# Shaping a nanobody against a C-type lectin domain

A polar protein surface is hard to bind, because every amide and carboxylate that becomes buried must give up water and find a new partner. The site considered here, on a C-type lectin domain-containing protein from Unidentata, posed this problem with a helix rich in glutamine and glutamate, flanked by aromatic residues on strands and loops.

Target sequence: MGTAAYIIVALSFFGHWSGSPSAAAEDSIEGPSSPCPTDWLFYEGSCYGYFSDRKCWKEAEEECQQQGSHLASILTKKECCRLRRYLSRFRPDGDVWIGLHNIAKTPGSTSWQWSDGLIADHTQWSTGQPNNHGKTGEWCVELWRTTGFRKWNDELCSRKNSYVCKYEAEMSAAENDCE

Starting nanobody (VHH) sequence: QVQLQESGGGLVQPGSSLRLSCAASGFSFDKSAMHWVRQAPGKGPEWVSIIFAITGRKNYATSVKGRFSISRDNPSKTLYLQMNSLRPEDSAVYYCARQRGGYFSPNNVEELFAYRGQGTQVTVSS

Co-folded model of the target and the binder:
């Protein structure tokens, strides 16, 4: 059940407030003023949530969509860095699904797309990956635990992994007022 | 077995308020996005509102924005629709519906309608 993991995460976050530098203060403020649900990461306008239940890629994407989100896209190196630090708090014991999947219909070709519809310009493949080109089957992308979730691997979409969801947060009232 | 029971409908005057309830059982309510849909006599179903699981984010059809408010109580497995400033055109049978799968579009409300409860009648008449 995701509820138990959710509660544990909430308790760990509330104990970390201290007199940090301004950049760290922005990263560490996840209390009641966050636009994201409790225990979700807020970073550069997006909310990210980790779910420890192991699901095949399609089921994980459907679970994210039940929450108004998608499996996470990762568009920059900095986003990946922040996300992997968030994920490390949960100490996942396996790889973690993200939203990239191969939609190519022709053997030998790849057409990577984020499930949220964004263009897949940025990638952080591990050495030798993707290595399933030319093979039949559905290929989906995971953050590789052995790299500290820094690097990506393509894997059979039927494999069951924990996963991370992402959605764009609502703009703050101050930002809306400037319009 | 999935069961949804709507209640709280009735006959009211224009400008009145009503609060609809939907009691849910037979599925993981706290992990499911939930919808209100409505159907007036002689018309196809119309999507009204969604509340997402966990995040609690909400969205509304343009015809009801600012007047209707969707909410949920996960411990009691109950979905609500607060309807304010009711108009004659809001008259319909109101259904709650469980979202199955990950995709929903208001243009595909018929797929959602298959997972609805029995409905509760709302009649707004002067």
């Amino acid at each position: 059940m995701g509820t138990a993991a959710y509660i544990i995460v909430a308790l760990s976050f509330f104990g970390h407030w201290s007199g940090s530098p301004s950049a760290a203060a922005e990263d560490s403020i996840e209390g009641p003023s966050s636009p994201c649900p409790t225990d979700w990461l807020f970073y550069e306008g997006s909310c990210y949530g980790y779910f420890s239940d192991r699901k095949c890629w399609k089921e994980a994407e459907e679970e994210c969509q039940q929450q108004g989100s998608h499996l996470a896209s990762i568009l920059t190196k900095k986003e990946c860095c922040r996300l992997r630090r968030y994920l490390s708090r949960f100490r996942p014991d396996g790889d973690v699904w993200i939203g990239l999947h191969n939609i190519a219909k022709t053997p030998g070709s790849t057409s990577w797309q984020w499930s949220d519809g964004l263009i897949a310009d940025h990638t952080q493949w591990s050495t030798g990956q993707p290595n399933n080109h030319g093979k039949t089957g559905e290929w989906c992308v995971e953050l590789w635990r052995t790299t500290g979730f820094r690097k990506w691997n393509d894997e059979l979409c039927s494999r069951k992994n924990s996963y991370v969801c992402k959605y764009e947060a609502e703009m703050s009232a101050a930002e809306n007022d400037c319009e | 077995q999935v069961q949804l029971q709507e209640s709280g409908g009735g006959l009211v005057q224009p400008g009145s308020s009503l609060r609809l309830s939907c009691a849910a059982s037979g599925f993981s309510f706290d992990k499911s996005a939930m919808h209100w849909v409505r159907q007036a006599p002689g018309k196809g179903p119309e999507w009204v509102s969604i509340i997402f699981a966990i995040t609690g984010r909400k969205n509304y059809a343009t015809s009801v924005k600012g007047r209707f408010s969707i909410s949920r109580d996960n411990p009691s497995k109950t979905l609500y629709l607060q309807m304010n400033s009711l108009r004659p055109e809001d008259s319909a049978v109101y259904y709650c519906a469980r979202q199955r799968g990950g995709y929903f579009s208001p243009n595909n409300v018929e797929e959602l309608f298959a997972y609805r409860g029995q409905g509760t009648q709302v009649t707004v008449s002067s």

All structures and effects on binding described here came from computational prediction, not from laboratory tests. Residues are numbered sequentially along each chain, not by an antibody scheme.

At the start, the nanobody's CDR1 reached target Asp53 and Gln66, while CDR2 covered Gln66 to Gly68 and the nearby aromatics. The CDR3 backbone hydrogen-bonded to target Gln65 and Gln66. Each design was compared with the parent sequence, meaning the best found up to that point.

1. The Arg57Leu design, altered in CDR2, was predicted to perform better against the target than the starting sequence. Arginine had packed against target Tyr167 and hydrogen-bonded to the Gly68 backbone, whereas leucine kept only the packing. A nonpolar side chain may have covered the ring without the cost of desolvating a charge. The swap was carried forward.

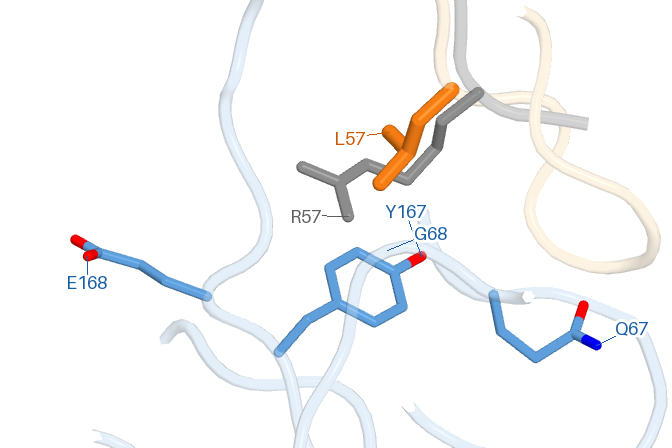
Arg57Leu is shown with the old side chain in gray, the new one in orange, and target Gln67, Gly68, Tyr167 and Glu168 in blue. Throughout, dashed lines are the polar contacts of just the one model drawn; a bond that most other predictions lack is treated as absent in the text.

2. Leu57Val gave what was probably a worse binder, according to the prediction. Valine lost the contact with target Tyr167 and found no steady replacement, and the pose shifted. Although also nonpolar, it was presumably too short to reach the ring, and Leu57 stayed.

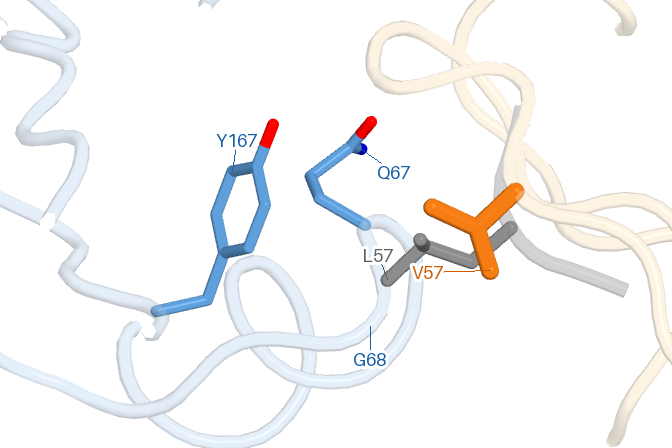
Leu57Val is shown beside target Gln67, Gly68 and Tyr167.

3. Gly102His, in CDR3, was computed to bind more weakly than the parent sequence. Glycine had only grazed target Glu62 and Gln65, while histidine rested against Glu62. The added contact did not explain the decline, though the loop may have needed glycine's flexibility. The swap was dropped.

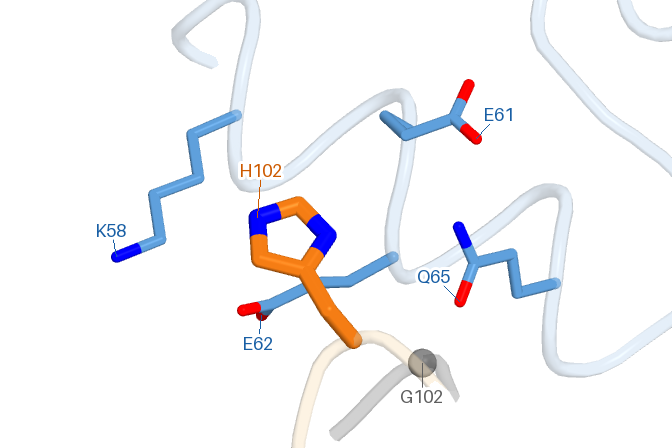
Gly102His appears with target Lys58, Glu61, Glu62 and Gln65.

4. The design pairing Gln99Phe and Tyr103Arg in CDR3 was predicted to perform far worse than the parent sequence and was discarded. The backbones of the original residues had hydrogen-bonded to target Gln66 and Gln65, respectively. No reliable pose emerged, and neither swap could be blamed alone.

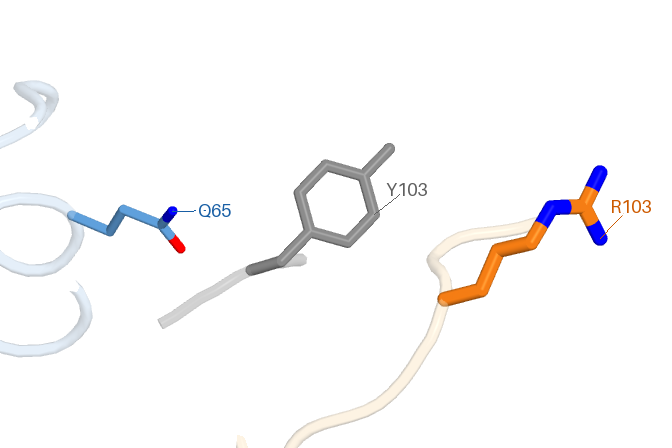
Tyr103Arg is overlaid on the parent pose near target Gln65.

5. Thr55Tyr in CDR2 with Gly101Lys in CDR3 gave an expected binder far poorer than the parent sequence. Threonine had nestled against target Trp40, Gln67 and Tyr167 and hydrogen-bonded to the Gln67 backbone, while the glycine backbone had bonded to Gln66. The design could not be placed with confidence, perhaps because either larger side chain crowded the interface, and it was set aside.

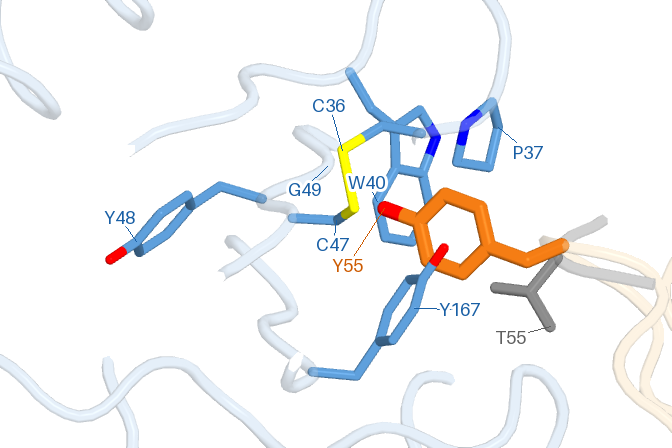
Thr55Tyr is overlaid on the parent pose among target Pro37, Trp40, Tyr48 and Tyr167.

6. Ala53Met, in CDR2, was far weaker than the parent sequence in modelled binding. In that parent, alanine only brushed target Gln66 and Gln67; with methionine, no dependable pose was found. Light contact apparently did not mean that there was room for a long side chain. Alanine was retained.

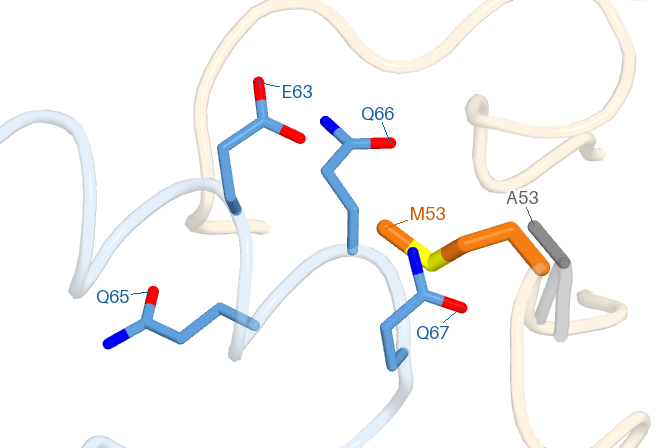
Ala53Met is overlaid on the parent pose beside target Glu63, Gln65, Gln66 and Gln67.

7. The Thr55His design was predicted to fare far worse than the parent sequence and was rejected. Threonine's fit against target Trp40, Gln67 and Tyr167 gave way to an uncertain pose. This swap isolated the position, suggesting that a ring could not replace a small side chain able to hydrogen-bond to the target backbone.

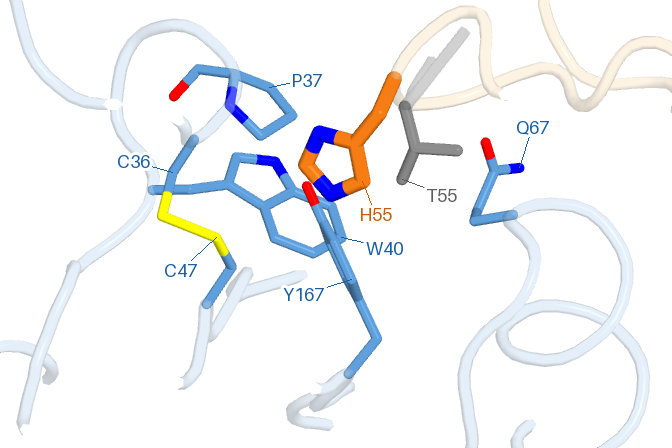
Thr55His is overlaid on the parent pose among target Pro37, Trp40, Gln67 and Tyr167.

8. Ala53Gly probably made a better binder, as computed. The pose shifted, and alanine's glancing contacts were replaced by a hydrogen bond between the backbones of glycine and target Gln66, a bond also seen in the starting complex. Removing the methyl group plausibly eased the loop's approach, consistent with the result for methionine. This design became the parent sequence.

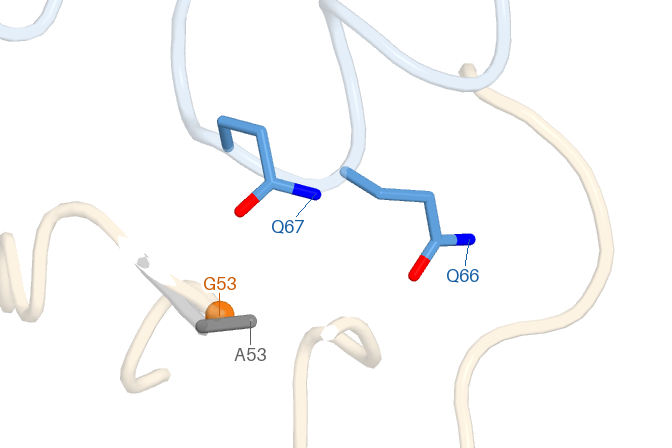
Ala53Gly is shown near target Gln66 and Gln67, with the old binder overlaid on the new pose.

9. Leu57Arg with Gln99Asn was far weaker than the parent sequence in predicted binding. Arginine kept the packing on target Tyr167, regained the bond to Gly68 and added a salt bridge to Glu170. Asparagine kept the backbone bond to target Gln66 and also packed against it. However, the pose moved, and binder Gly101 lost its backbone bond to Gln66. That loss may have outweighed the gains, although the swaps were not separated here. Neither was kept.

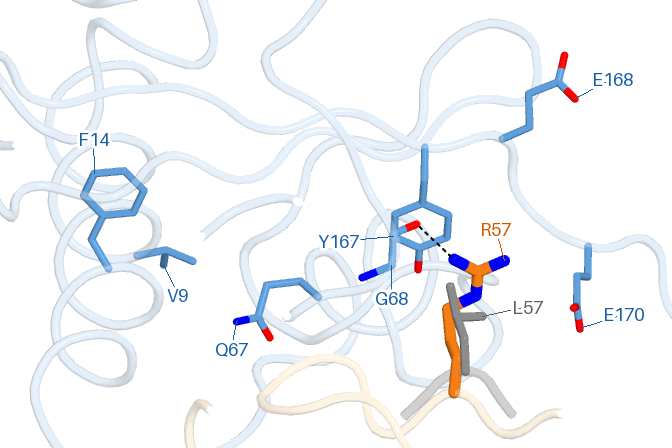
Leu57Arg appears with target Gln67, Gly68, Tyr167 and Glu170.

10. The design combining Phe52Gly in CDR2 with Tyr103Lys performed far worse than the parent sequence in the prediction and was abandoned. Phenylalanine had lain across target Tyr6, Gln66, Gln67 and Gly68, and the tyrosine backbone had bonded to Gln65. No trustworthy pose remained, and either swap could have been responsible.

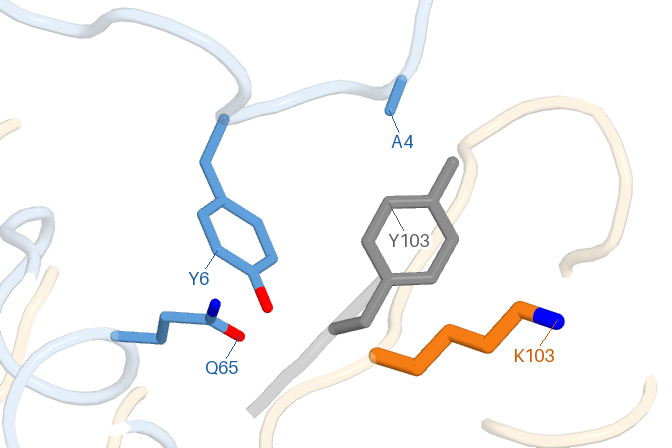
Tyr103Lys is overlaid on the parent pose near target Ala4, Tyr6 and Gln65.

11. Phe52Leu alone yielded a much worse predicted binder and was not kept. Without the ring over target Gln66 to Gly68, the nanobody had no well-defined placement. Hydrophobicity seemed insufficient, perhaps because a branched side chain cannot lie flat along a backbone.

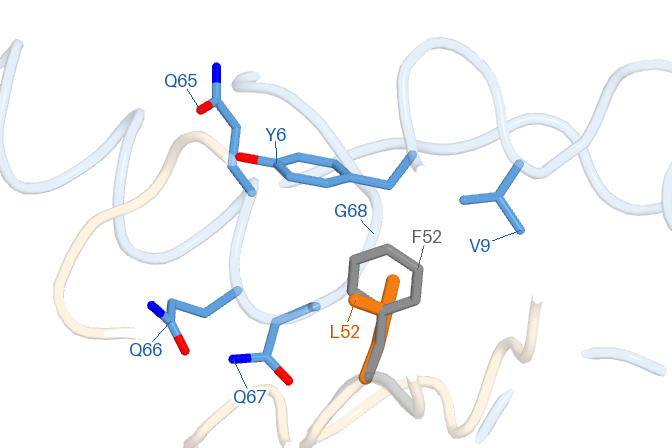
Phe52Leu is overlaid on the parent pose beside target Tyr6 and Gln65 to Gly68.

12. Phe52Arg was modelled as binding far more weakly than the parent sequence, which stayed unchanged. Again, no convincing pose replaced the phenylalanine packing. Arginine has a planar end, but its charge and flexibility probably made it a poor substitute for the ring.

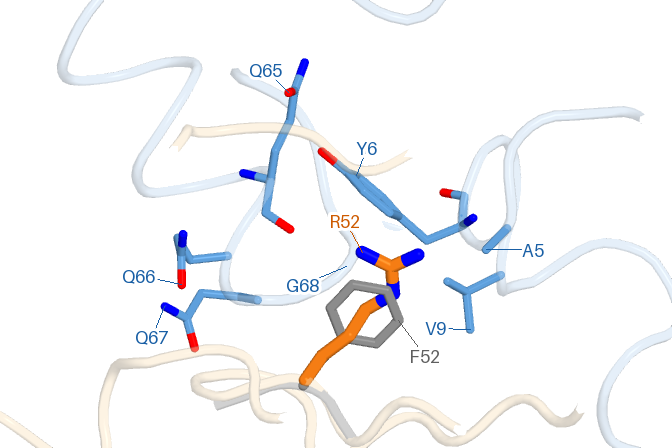
Phe52Arg is overlaid on the parent pose beside target Tyr6, Val9 and Gln65 to Gly68.

13. The Phe52Tyr design was predicted to perform on par with the parent sequence. In a shifted pose, tyrosine packed against target Gln67 and Gly68 but no longer against Tyr6 or Gln66. Set beside leucine and arginine, this result pointed to the aromatic ring as the important feature. The hydroxyl brought no evident gain, so Phe52 remained.

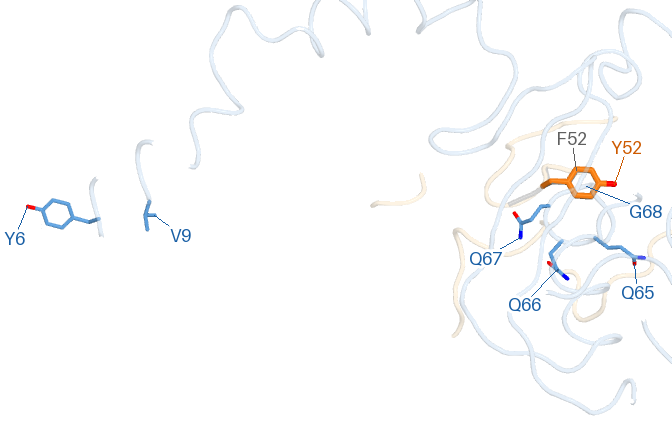
Phe52Tyr is shown with target Tyr6, Val9 and Gln65 to Gly68.

14. Lys31Met, in CDR1, was probably a neutral change for computed binding and was not adopted. The pose shifted, and a salt bridge to target Asp53 was exchanged for packing against Phe51, while the backbone bond to Gln67 persisted. The ionic and nonpolar contacts may have been of similar worth.

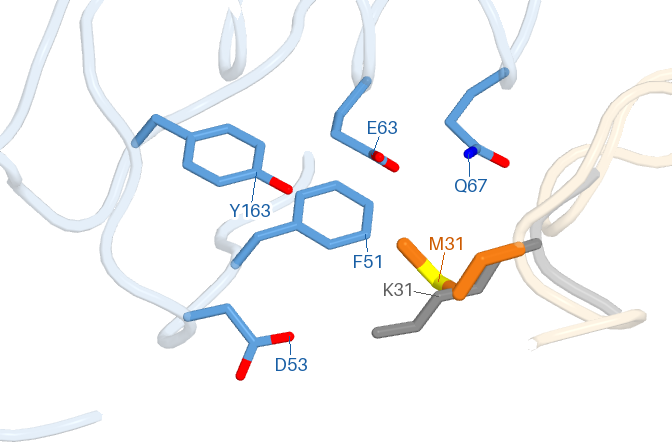
Lys31Met appears with target Phe51, Asp53, Glu63, Gln67 and Tyr163.

15. Phe52Glu with Gly101Ser was expected to bind far more weakly than the parent sequence and was discarded. The ring had covered target Tyr6 and Gln66 to Gly68, and the glycine backbone had bonded to Gln66, but the new design could not be positioned reliably. Earlier single swaps suggested that losing the ring could suffice, leaving serine's effect unknown.

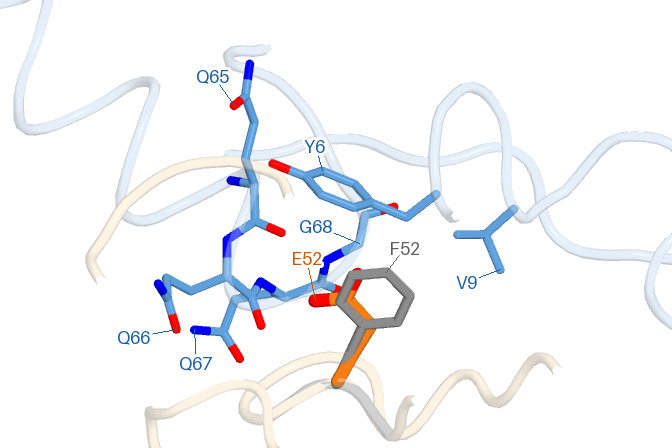
Phe52Glu is overlaid on the parent pose near target Tyr6 and Gln65 to Gly68.

16. The design with Asp30Tyr and Lys31Arg in CDR1 was predicted to perform better than the parent sequence, and both swaps were kept. In a shifted pose, arginine preserved the salt bridge to target Asp53 and the backbone bond to Gln67, and added packing against Phe51. It thus combined contacts that lysine and methionine had made separately, a plausible source of the gain. Binder position 30 made no steady contact before or after, but an indirect contribution could not be excluded.

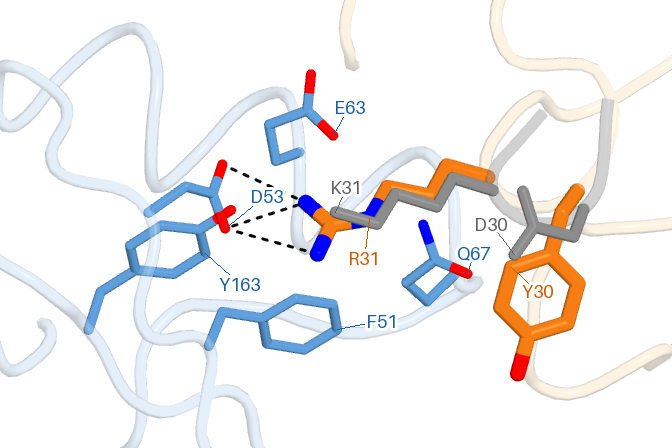
Lys31Arg and Asp30Tyr are shown with target Phe51, Asp53, Glu63, Gln67 and Tyr163.

Design 16 was the best overall, carrying Asp30Tyr, Lys31Arg, Ala53Gly and Arg57Leu. It was predicted to be a far better binder than the starting nanobody, and its interface was modelled with confidence.

Final sequence: QVQLQESGGGLVQPGSSLRLSCAASGFSFYRSAMHWVRQAPGKGPEWVSIIFGITGLKNYATSVKGRFSISRDNPSKTLYLQMNSLRPEDSAVYYCARQRGGYFSPNNVEELFAYRGQGTQVTVSS

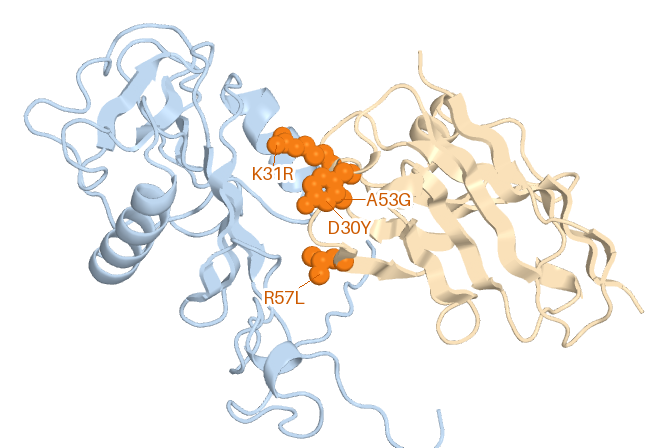
The final complex is shown with the target in pale blue, the binder in pale orange, and side chains that differ from the start as orange spheres.

The predictions favored a binder that brought its backbone close to the target's glutamines. Binder Ala33, Gly53, Gln99 and Gly101 bonded in this way to Gln66, Arg31 and Ile54 to Gln67, and Tyr103 to Gln65. Binder Ile54 and Thr55 also covered target Pro37 and Trp40. Around this core, the preferred residues were an aromatic at binder position 52, glycine at 53, a compact threonine at 55, and a leucine at 57 long enough to reach target Tyr167. Arginine at 31, tested only alongside Tyr30, engaged both target Phe51 and Asp53. The predictions disfavored added bulk at binder positions 53, 55 and 102, loss of the ring at 52, and shortening of Leu57. They also went against every paired swap involving 99, 101 or 103, although none of those positions was tested alone.